# A nanobody against a DUF695 domain-containing protein

The target is a DUF695 domain-containing protein from Aliiroseovarius marinus.

Target sequence: MTEDNIQLELPEPVFSLLNTSRGGLPAVVVVNGALLNFPHLEIFPWRLSIKVSYSVFAENEMPTVGEQEILNSISDKIEAAVLGSLTEFGSINTLFVARSTWAGTRELIFHVHDPDRADSTLQTLLGNEDWRRDWAYEMQHDPEWNDASAFLYLFSNAIGDGN

Starting nanobody, numbered sequentially along the chain: QVQLVESGGGLVQAGGTLKLSCAASGSTSGILLMAWYRQAPGKQRELVASIDDLGRTSYADSVKGRFTISKDNAENTLYLRMNSLKPEDTAVYYCKAFQGSGRILTYYWGQGTQVTVSS

The two are predicted to dock like this:
Amino acid sequence: MTEDNIQLELPEPVFSLLNTSRGGLPAVVVVNGALLNFPHLEIFPWRLSIKVSYSVFAENEMPTVGEQEILNSISDKIEAAVLGSLTEFGSINTLFVARSTWAGTRELIFHVHDPDRADSTLQTLLGNEDWRRDWAYEMQHDPEWNDASAFLYLFSNAIGDGN
Amino acid sequence: QVQLVESGGGLVQAGGTLKLSCAASGSTSGILLMAWYRQAPGKQRELVASIDDLGRTSYADSVKGRFTISKDNAENTLYLRMNSLKPEDTAVYYCKAFQGSGRILTYYWGQGTQVTVSS
Repeated sequence: MTEDNIQLELPEPVFSLLNTSRGGLPAVVVVNGALLNFPHLEIFPWRLSIKVSYSVFAENEMPTVGEQEILNSISDKIEAAVLGSLTEFGSINTLFVARSTWAGTRELIFHVHDPDRADSTLQTLLGNEDWRRDWAYEMQHDPEWNDASAFLYLFSNAIGDGN
Repeated sequence: QVQLVESGGGLVQAGGTLKLSCAASGSTSGILLMAWYRQAPGKQRELVASIDDLGRTSYADSVKGRFTISKDNAENTLYLRMNSLKPEDTAVYYCKAFQGSGRILTYYWGQGTQVTVSS
């Protein structure tokens, strides 16, 4: 008992949509608030950033309704593929952290256990079709989640005082 | 269930070398990551090095180039070879293992082994 056999169920996602601004332009951020107090960051040490370019603008460099539909279609396929990829032991490989739409870019942020599985999935997905918008990804070793904390901080501030 | 037992700590002069061991026993299938942590008096426990189920290693900046993590899968034993030890490496070193099954993470701590580096 003193060797601390502790079980944690990975939380079901809790998504919050935040309207904010960055650099004088509006940003729409979707944050997975279930990760706010997630304590085991080192299990998912690889930050995966996926950036989808958009260039059909409404006001303030936000996408038009039609452009949003294209972006949503692309991001839905990317999210389904990456989140559906499991470890070789059948455990969760990837956590959704945030999605940001701002200034010509939709960015999807994940944290990953096995980066090679994520990379293989994304390479296959890139080759599946002629994508209507350019997208690319990069992975960075970030066991302390330094960059992801910024998105989670936005969620925490929105709950507290809306600033 | 997994049990972790550390050994190999002790007193060593600055510039010296130690090798820590952590023996894992029990139901060890599904271990996604094993790691060494350390805690100096008055400080929070910090990650030192990790090795995942794919053999990939990661190191804290403060130990990179000096410490080497490795795992002997046949003996279910995690190692930390510590070279060029400094007084600031003085801490209790803990072994940790993460075991995954579906959406459940189970983690285990060893009881720790003391490392003391004299100047």

All structures and binding effects described here are inferred by computation, not measured.

## CDR1 and its neighboring loops

Trial 1. What does the binder edit p.Leu32His do in CDR1?

Prediction: The variant is predicted to bind far more weakly than the starting design. Leu32 rests against target Thr87, Phe89 and His113, whereas histidine yields no reliable model of the complex. This patch probably prefers a nonpolar partner.

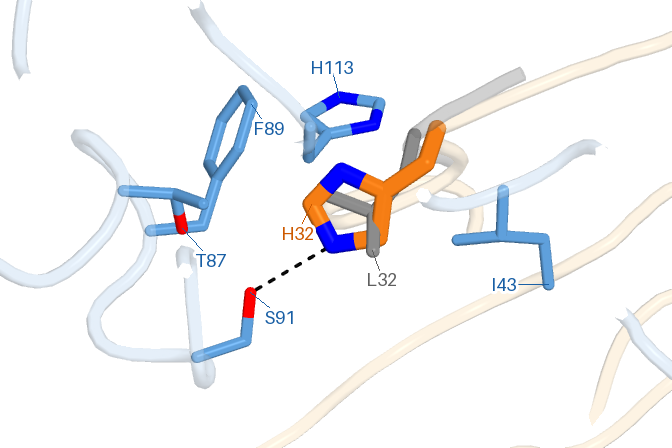
The edit p.Leu32His near target Thr87, Phe89 and His113, with the old side chain gray, the new one orange and target residues blue. The close-ups each come from a single predicted structure, whose polar contacts are dashed; a bond that most other predictions lack is treated as absent in the text.

Trial 2. How does p.Leu32Phe fare with p.Gly100Asp, p.Ser101Phe and p.Gly102Val in CDR3?

Prediction: The set greatly underperforms in silico. Originally, binder Gly100 and Ser101 graze target Ser91, and Gly102 makes a backbone hydrogen bond with target Ile92. The variant cannot be placed confidently; losing Leu32 may contribute, but no edit is isolated.

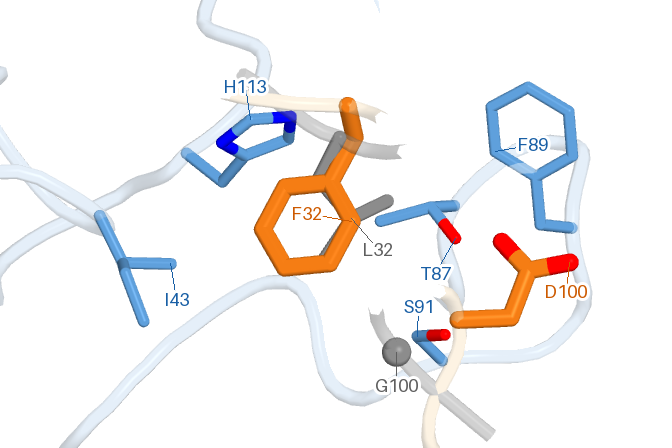
The edits p.Leu32Phe and p.Gly100Asp near target Phe89, Ser91 and His113.

Trial 3. What follows from p.Leu33Asn in CDR1 with p.Arg103Asn and p.Ile104Leu in CDR3?

Prediction: Computed binding is about unchanged, so the edits are dropped. Binder residue 33 shifts from target Glu42 to Ile43, and residue 104 keeps target Glu9 but loses Gln7. Residue 103 retains only its backbone bond to target Leu10, suggesting that its salt bridge to Glu12 is dispensable here.

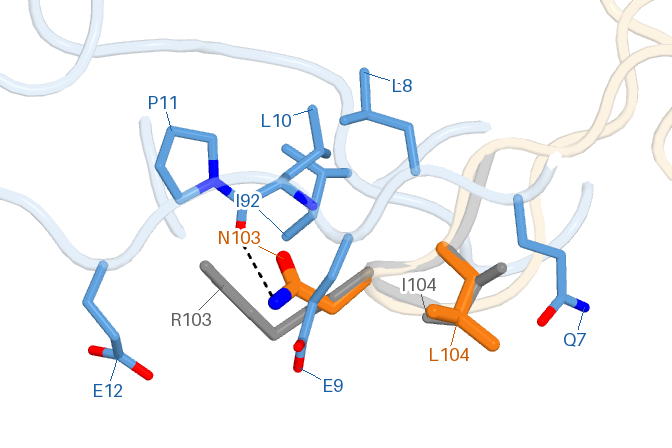
The edits p.Arg103Asn and p.Ile104Leu along target Gln7 to Glu12.

Trial 4. What about p.Gly30Phe and p.Leu33Val in CDR1 with p.Ser58Tyr in CDR2?

Prediction: This is a poorer predicted binder. Phe30 gains contact with target Phe89, and Tyr58 meets target His141 and Pro143 and hydrogen-bonds to Glu144. The shorter Val33 largely loses target Glu42, though the contacts do not clearly explain the decline.

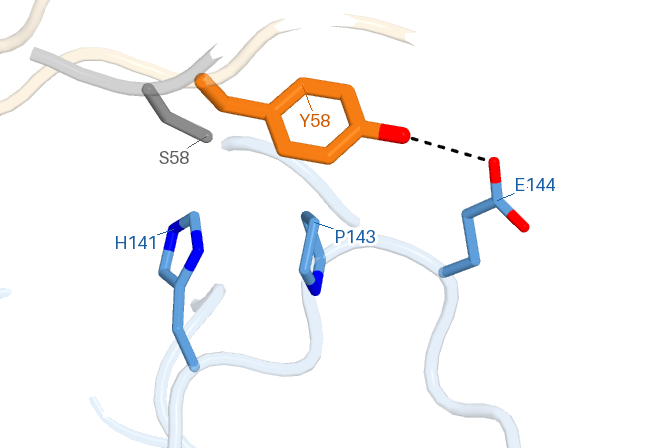
The edit p.Ser58Tyr beside target His141, Pro143 and Glu144.

## CDR3 and CDR1 along the target's edge

Trial 5. Does p.Thr106Leu in CDR3 make a difference?

Prediction: It is computed to be roughly neutral and is not kept. Threonine touches target Asn5 and Gln7 and hydrogen-bonds to the latter; leucine simply lies against Gln7. That bond appears to add little.

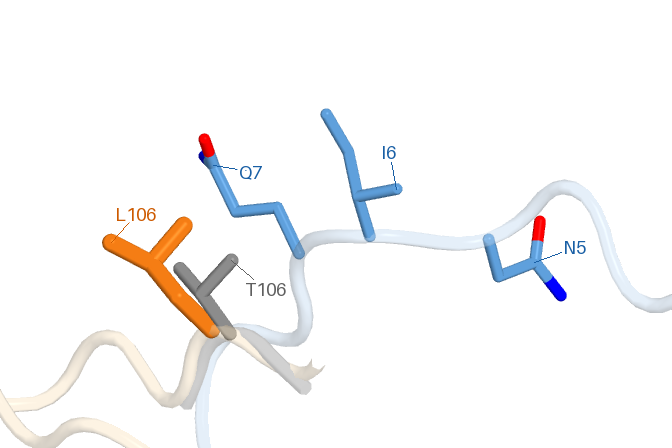
The edit p.Thr106Leu beside target Asn5, Ile6 and Gln7.

Trial 6. How do p.Ile31Leu, p.Leu32Ala and p.Leu33Tyr in CDR1 combine with p.Leu105Asn in CDR3?

Prediction: They are computed to be highly unfavorable, and no dependable complex emerges. In the running best, Leu105 pairs with the backbone of target Leu8 and contacts Ile43. Shrinking Leu32 and making residue 105 polar could remove nonpolar contact at two sites.

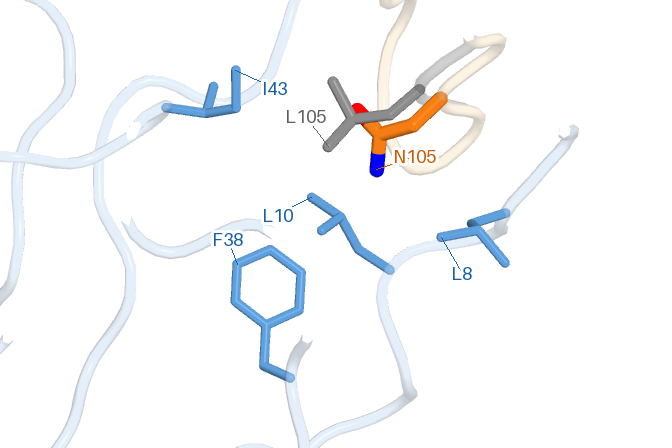
The edit p.Leu105Asn among target Leu8, Leu10, Phe38 and Ile43.

Trial 7. What happens with p.Leu32Thr, p.Gly100Arg and p.Arg103Gly?

Prediction: Much weaker binding is predicted, so the start remains the running best. The variant's placement is uncertain. Glycine removes the side chain that reaches target Glu12 and Ile92 and may loosen CDR3, but replacing Leu32 might suffice.

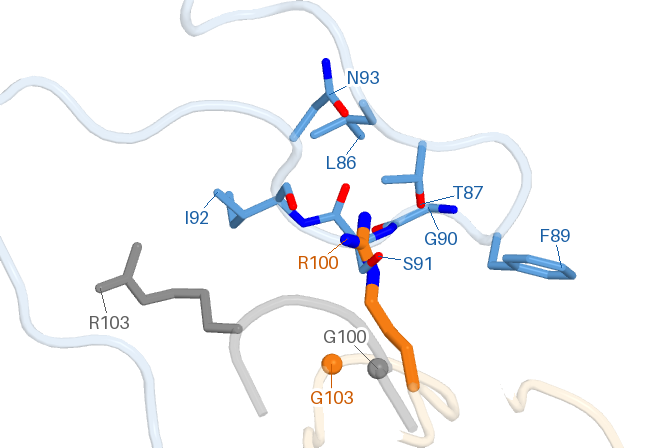
The edits p.Arg103Gly and p.Gly100Arg, laid onto the earlier design's pose, near target Leu86 to Asn93.

## Around target His113 and Glu42

Trial 8. What is the effect of p.Asp52Asn in CDR2?

Prediction: The variant outperforms the start in silico and becomes the running best. Both side chains only brush target His113, while binder Arg56 gains contact with target His141. Removing a negative charge may suit this acidic target, although the local contacts offer no explanation.

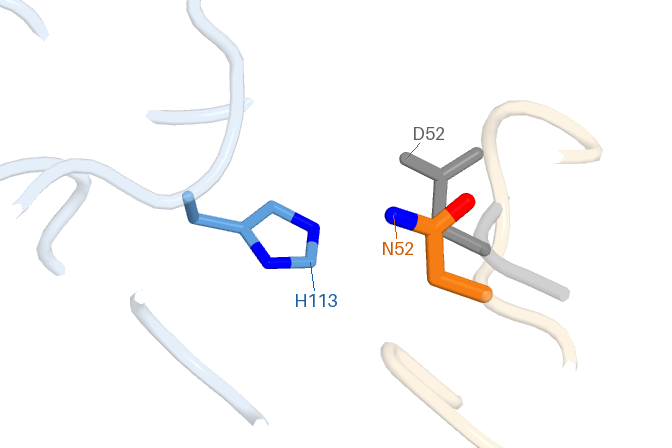
The edit p.Asp52Asn beside target His113.

Trial 9. How does p.Phe98Tyr in CDR3 compare?

Prediction: It is predicted to bind more tightly and is carried forward. The ring still sits against target His40 and Ile43 and now hydrogen-bonds to His40, so the added hydroxyl plausibly helps. Elsewhere, binder Leu33 gains target Ile43 as Leu105 loses it, and Arg103 loses its packing against target Leu10.

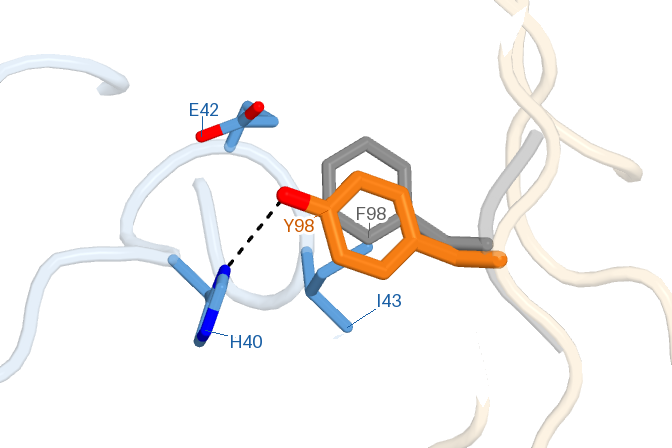
The edit p.Phe98Tyr with target His40, Glu42 and Ile43.

Trial 10. What comes of p.Ser29Phe in CDR1 with p.Leu54Gly and p.Arg56Tyr in CDR2?

Prediction: A better predicted binder results, and all three edits stay. Phe29 packs against target Phe89, which serine only skims, while Gly54 gives up target Asp114. Tyr56 keeps target Trp46, exchanges His141 for Pro115 and Asp116, and hydrogen-bonds to Asp116. Binder Leu32 also gains contacts. Aromatic packing may help, but the edits cannot be credited separately.

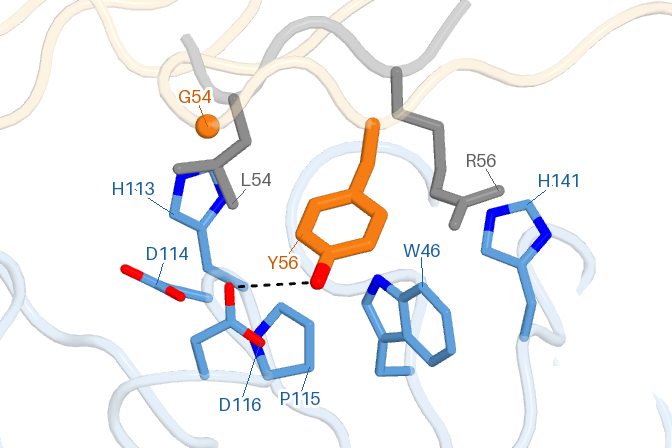
The edits p.Arg56Tyr and p.Leu54Gly near target Trp46, Asp114, Pro115 and Asp116.

Trial 11. Across the three loops, what do p.Leu33Arg, p.Asn52Tyr, p.Gly102Trp and p.Tyr108Ala do?

Prediction: The combination is computed to be favorable and becomes the running best. Tyr52 reaches target Pro45 and His113 and bonds to the Glu42 backbone. Trp102 covers target Leu86 and Ile92, keeping the Ile92 backbone bond and adding one to Gly90. Arg33 retains target Glu42 and Ile43, and Ala108 retains target Asn5. The larger rings may fill unused space, offsetting hydrogen bonds lost from binder Tyr37 and Tyr56, though neither ring is tested alone.

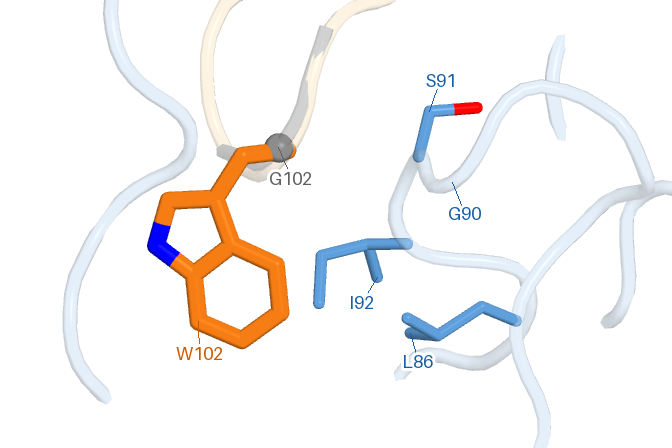
The edit p.Gly102Trp with target Leu86, Gly90 and Ile92.

## Around target Phe89 and His40

Trial 12. How does the design respond to p.Ile31Trp in CDR1, p.Asp53Ile in CDR2 and p.Tyr98Gly?

Prediction: It underperforms the running best severely in silico, with no trustworthy bound arrangement. Ile31 hardly meets target Phe89, but Asp53 hydrogen-bonds to target His113, and Tyr98 now bonds to target His40 and Glu42. Losing those polar groups and the tyrosine ring is a plausible cause.

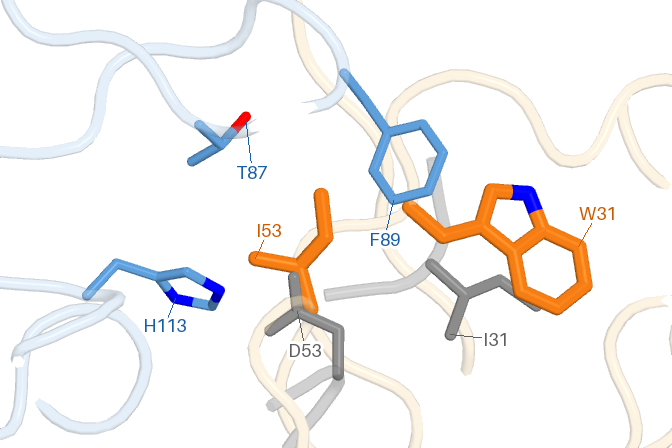
The edits p.Asp53Ile and p.Ile31Trp near target Thr87, Phe89 and His113.

Trial 13. What about p.Phe29Leu, p.Gly30His, p.Leu32Ile and p.Tyr98Leu?

Prediction: This is a far poorer predicted binder and is set aside. Leu29 leaves target Phe89 as His30 meets it. Ile32 holds only target His113, losing Ile43, Thr87 and Phe89, and Leu98 holds only target Ile43. Since isoleucine is also nonpolar, shape may matter at position 32, although the other edits confound this.

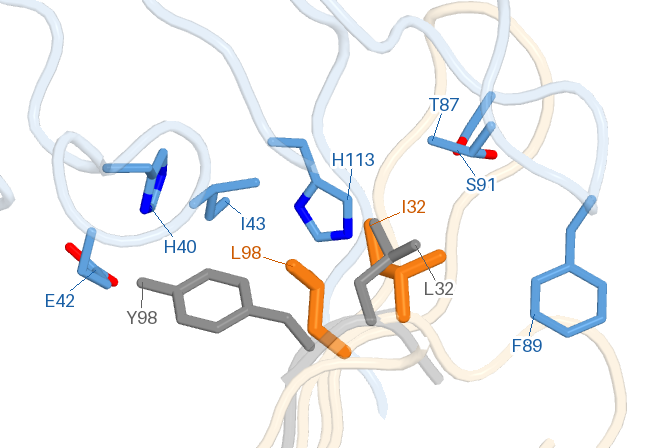
The edits p.Leu32Ile and p.Tyr98Leu with target His40, Ile43, Phe89 and His113.

## The target's N-terminal strand

Trial 14. What do p.Leu105Phe, p.Thr106Trp and p.Tyr107Thr do in CDR3?

Prediction: Together they are computed to be strongly unfavorable and are not kept. Backbone bonds to target Ile6 and Leu8 persist, Phe105 reaches target Leu10 and Phe44, and Trp106 trades target Asn5 for Gln7. However, binder residues 105 and 107 both stop packing against target Leu8 and His40, suggesting that backbone pairing needs side-chain support.

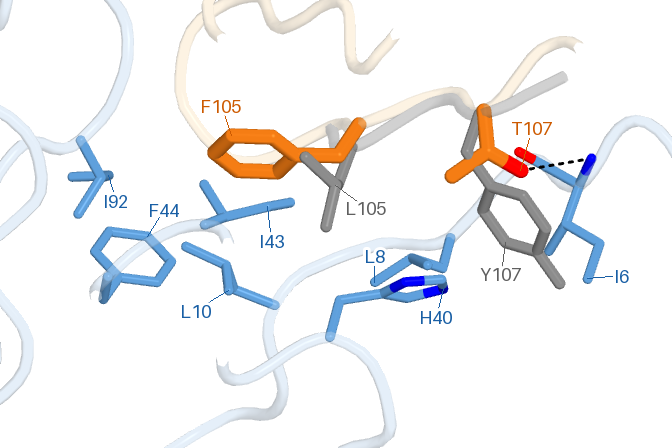
The edits p.Leu105Phe and p.Tyr107Thr near target Ile6, Leu8, His40 and Phe44.

Trial 15. How does p.Ile104Asn in CDR3 fare?

Prediction: The variant is predicted to bind much more weakly than the running best. Ile104 lies across target Gln7 and Glu9, whereas asparagine leaves the complex unresolved. Since leucine is tolerated in trial 3, a nonpolar side chain suited to a strand seems important.

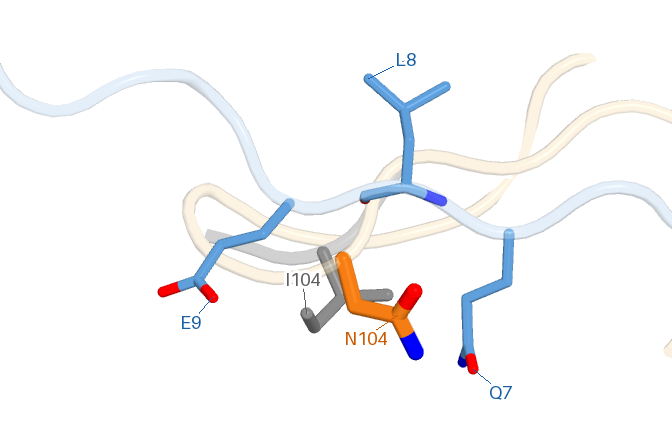
The edit p.Ile104Asn, laid onto the earlier design's pose, beside target Gln7, Leu8 and Glu9.

## The whole interface

The overall best design comes from trial 11 and accumulates trials 8 through 11, with tyrosine superseding asparagine at position 52. It is a far better predicted binder than the start, with a confidently modelled interface.

Final sequence: QVQLVESGGGLVQAGGTLKLSCAASGSTFGILRMAWYRQAPGKQRELVASIYDGGYTSYADSVKGRFTISKDNAENTLYLRMNSLKPEDTAVYYCKAYQGSWRILTYAWGQGTQVTVSS

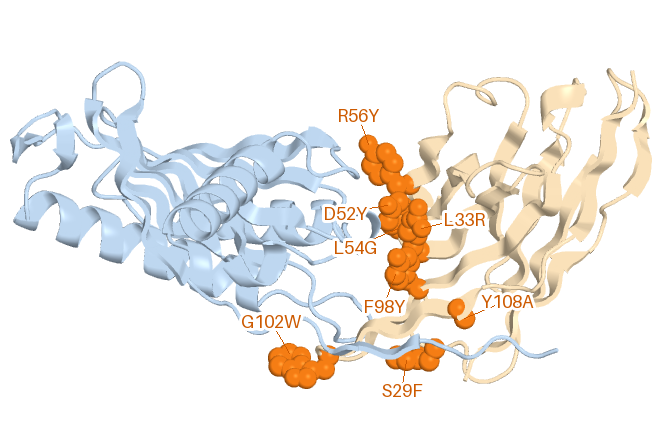
The final complex, with the target pale blue, the binder pale orange and side chains that differ from the start as orange spheres.

The predictions favor a CDR3 whose residues 103, 105 and 107 pair with the backbone of target Leu10, Leu8 and Ile6, supported by nonpolar or aromatic side chains at binder 104, 105 and 107. They also favor Leu32 against target Phe89 and His113, and Tyr98 bonding to target His40. Aromatics at binder 29, 52, 56 and 102 are favored within groups of edits. Binder Asp53 and Lys96 supply polar contacts to target His113 and Glu42, respectively, though neither is tested alone.

The predictions argue against replacing Leu32, keeping aspartate at 52, putting asparagine at 104 and, less certainly, removing the rings at 98 or 107.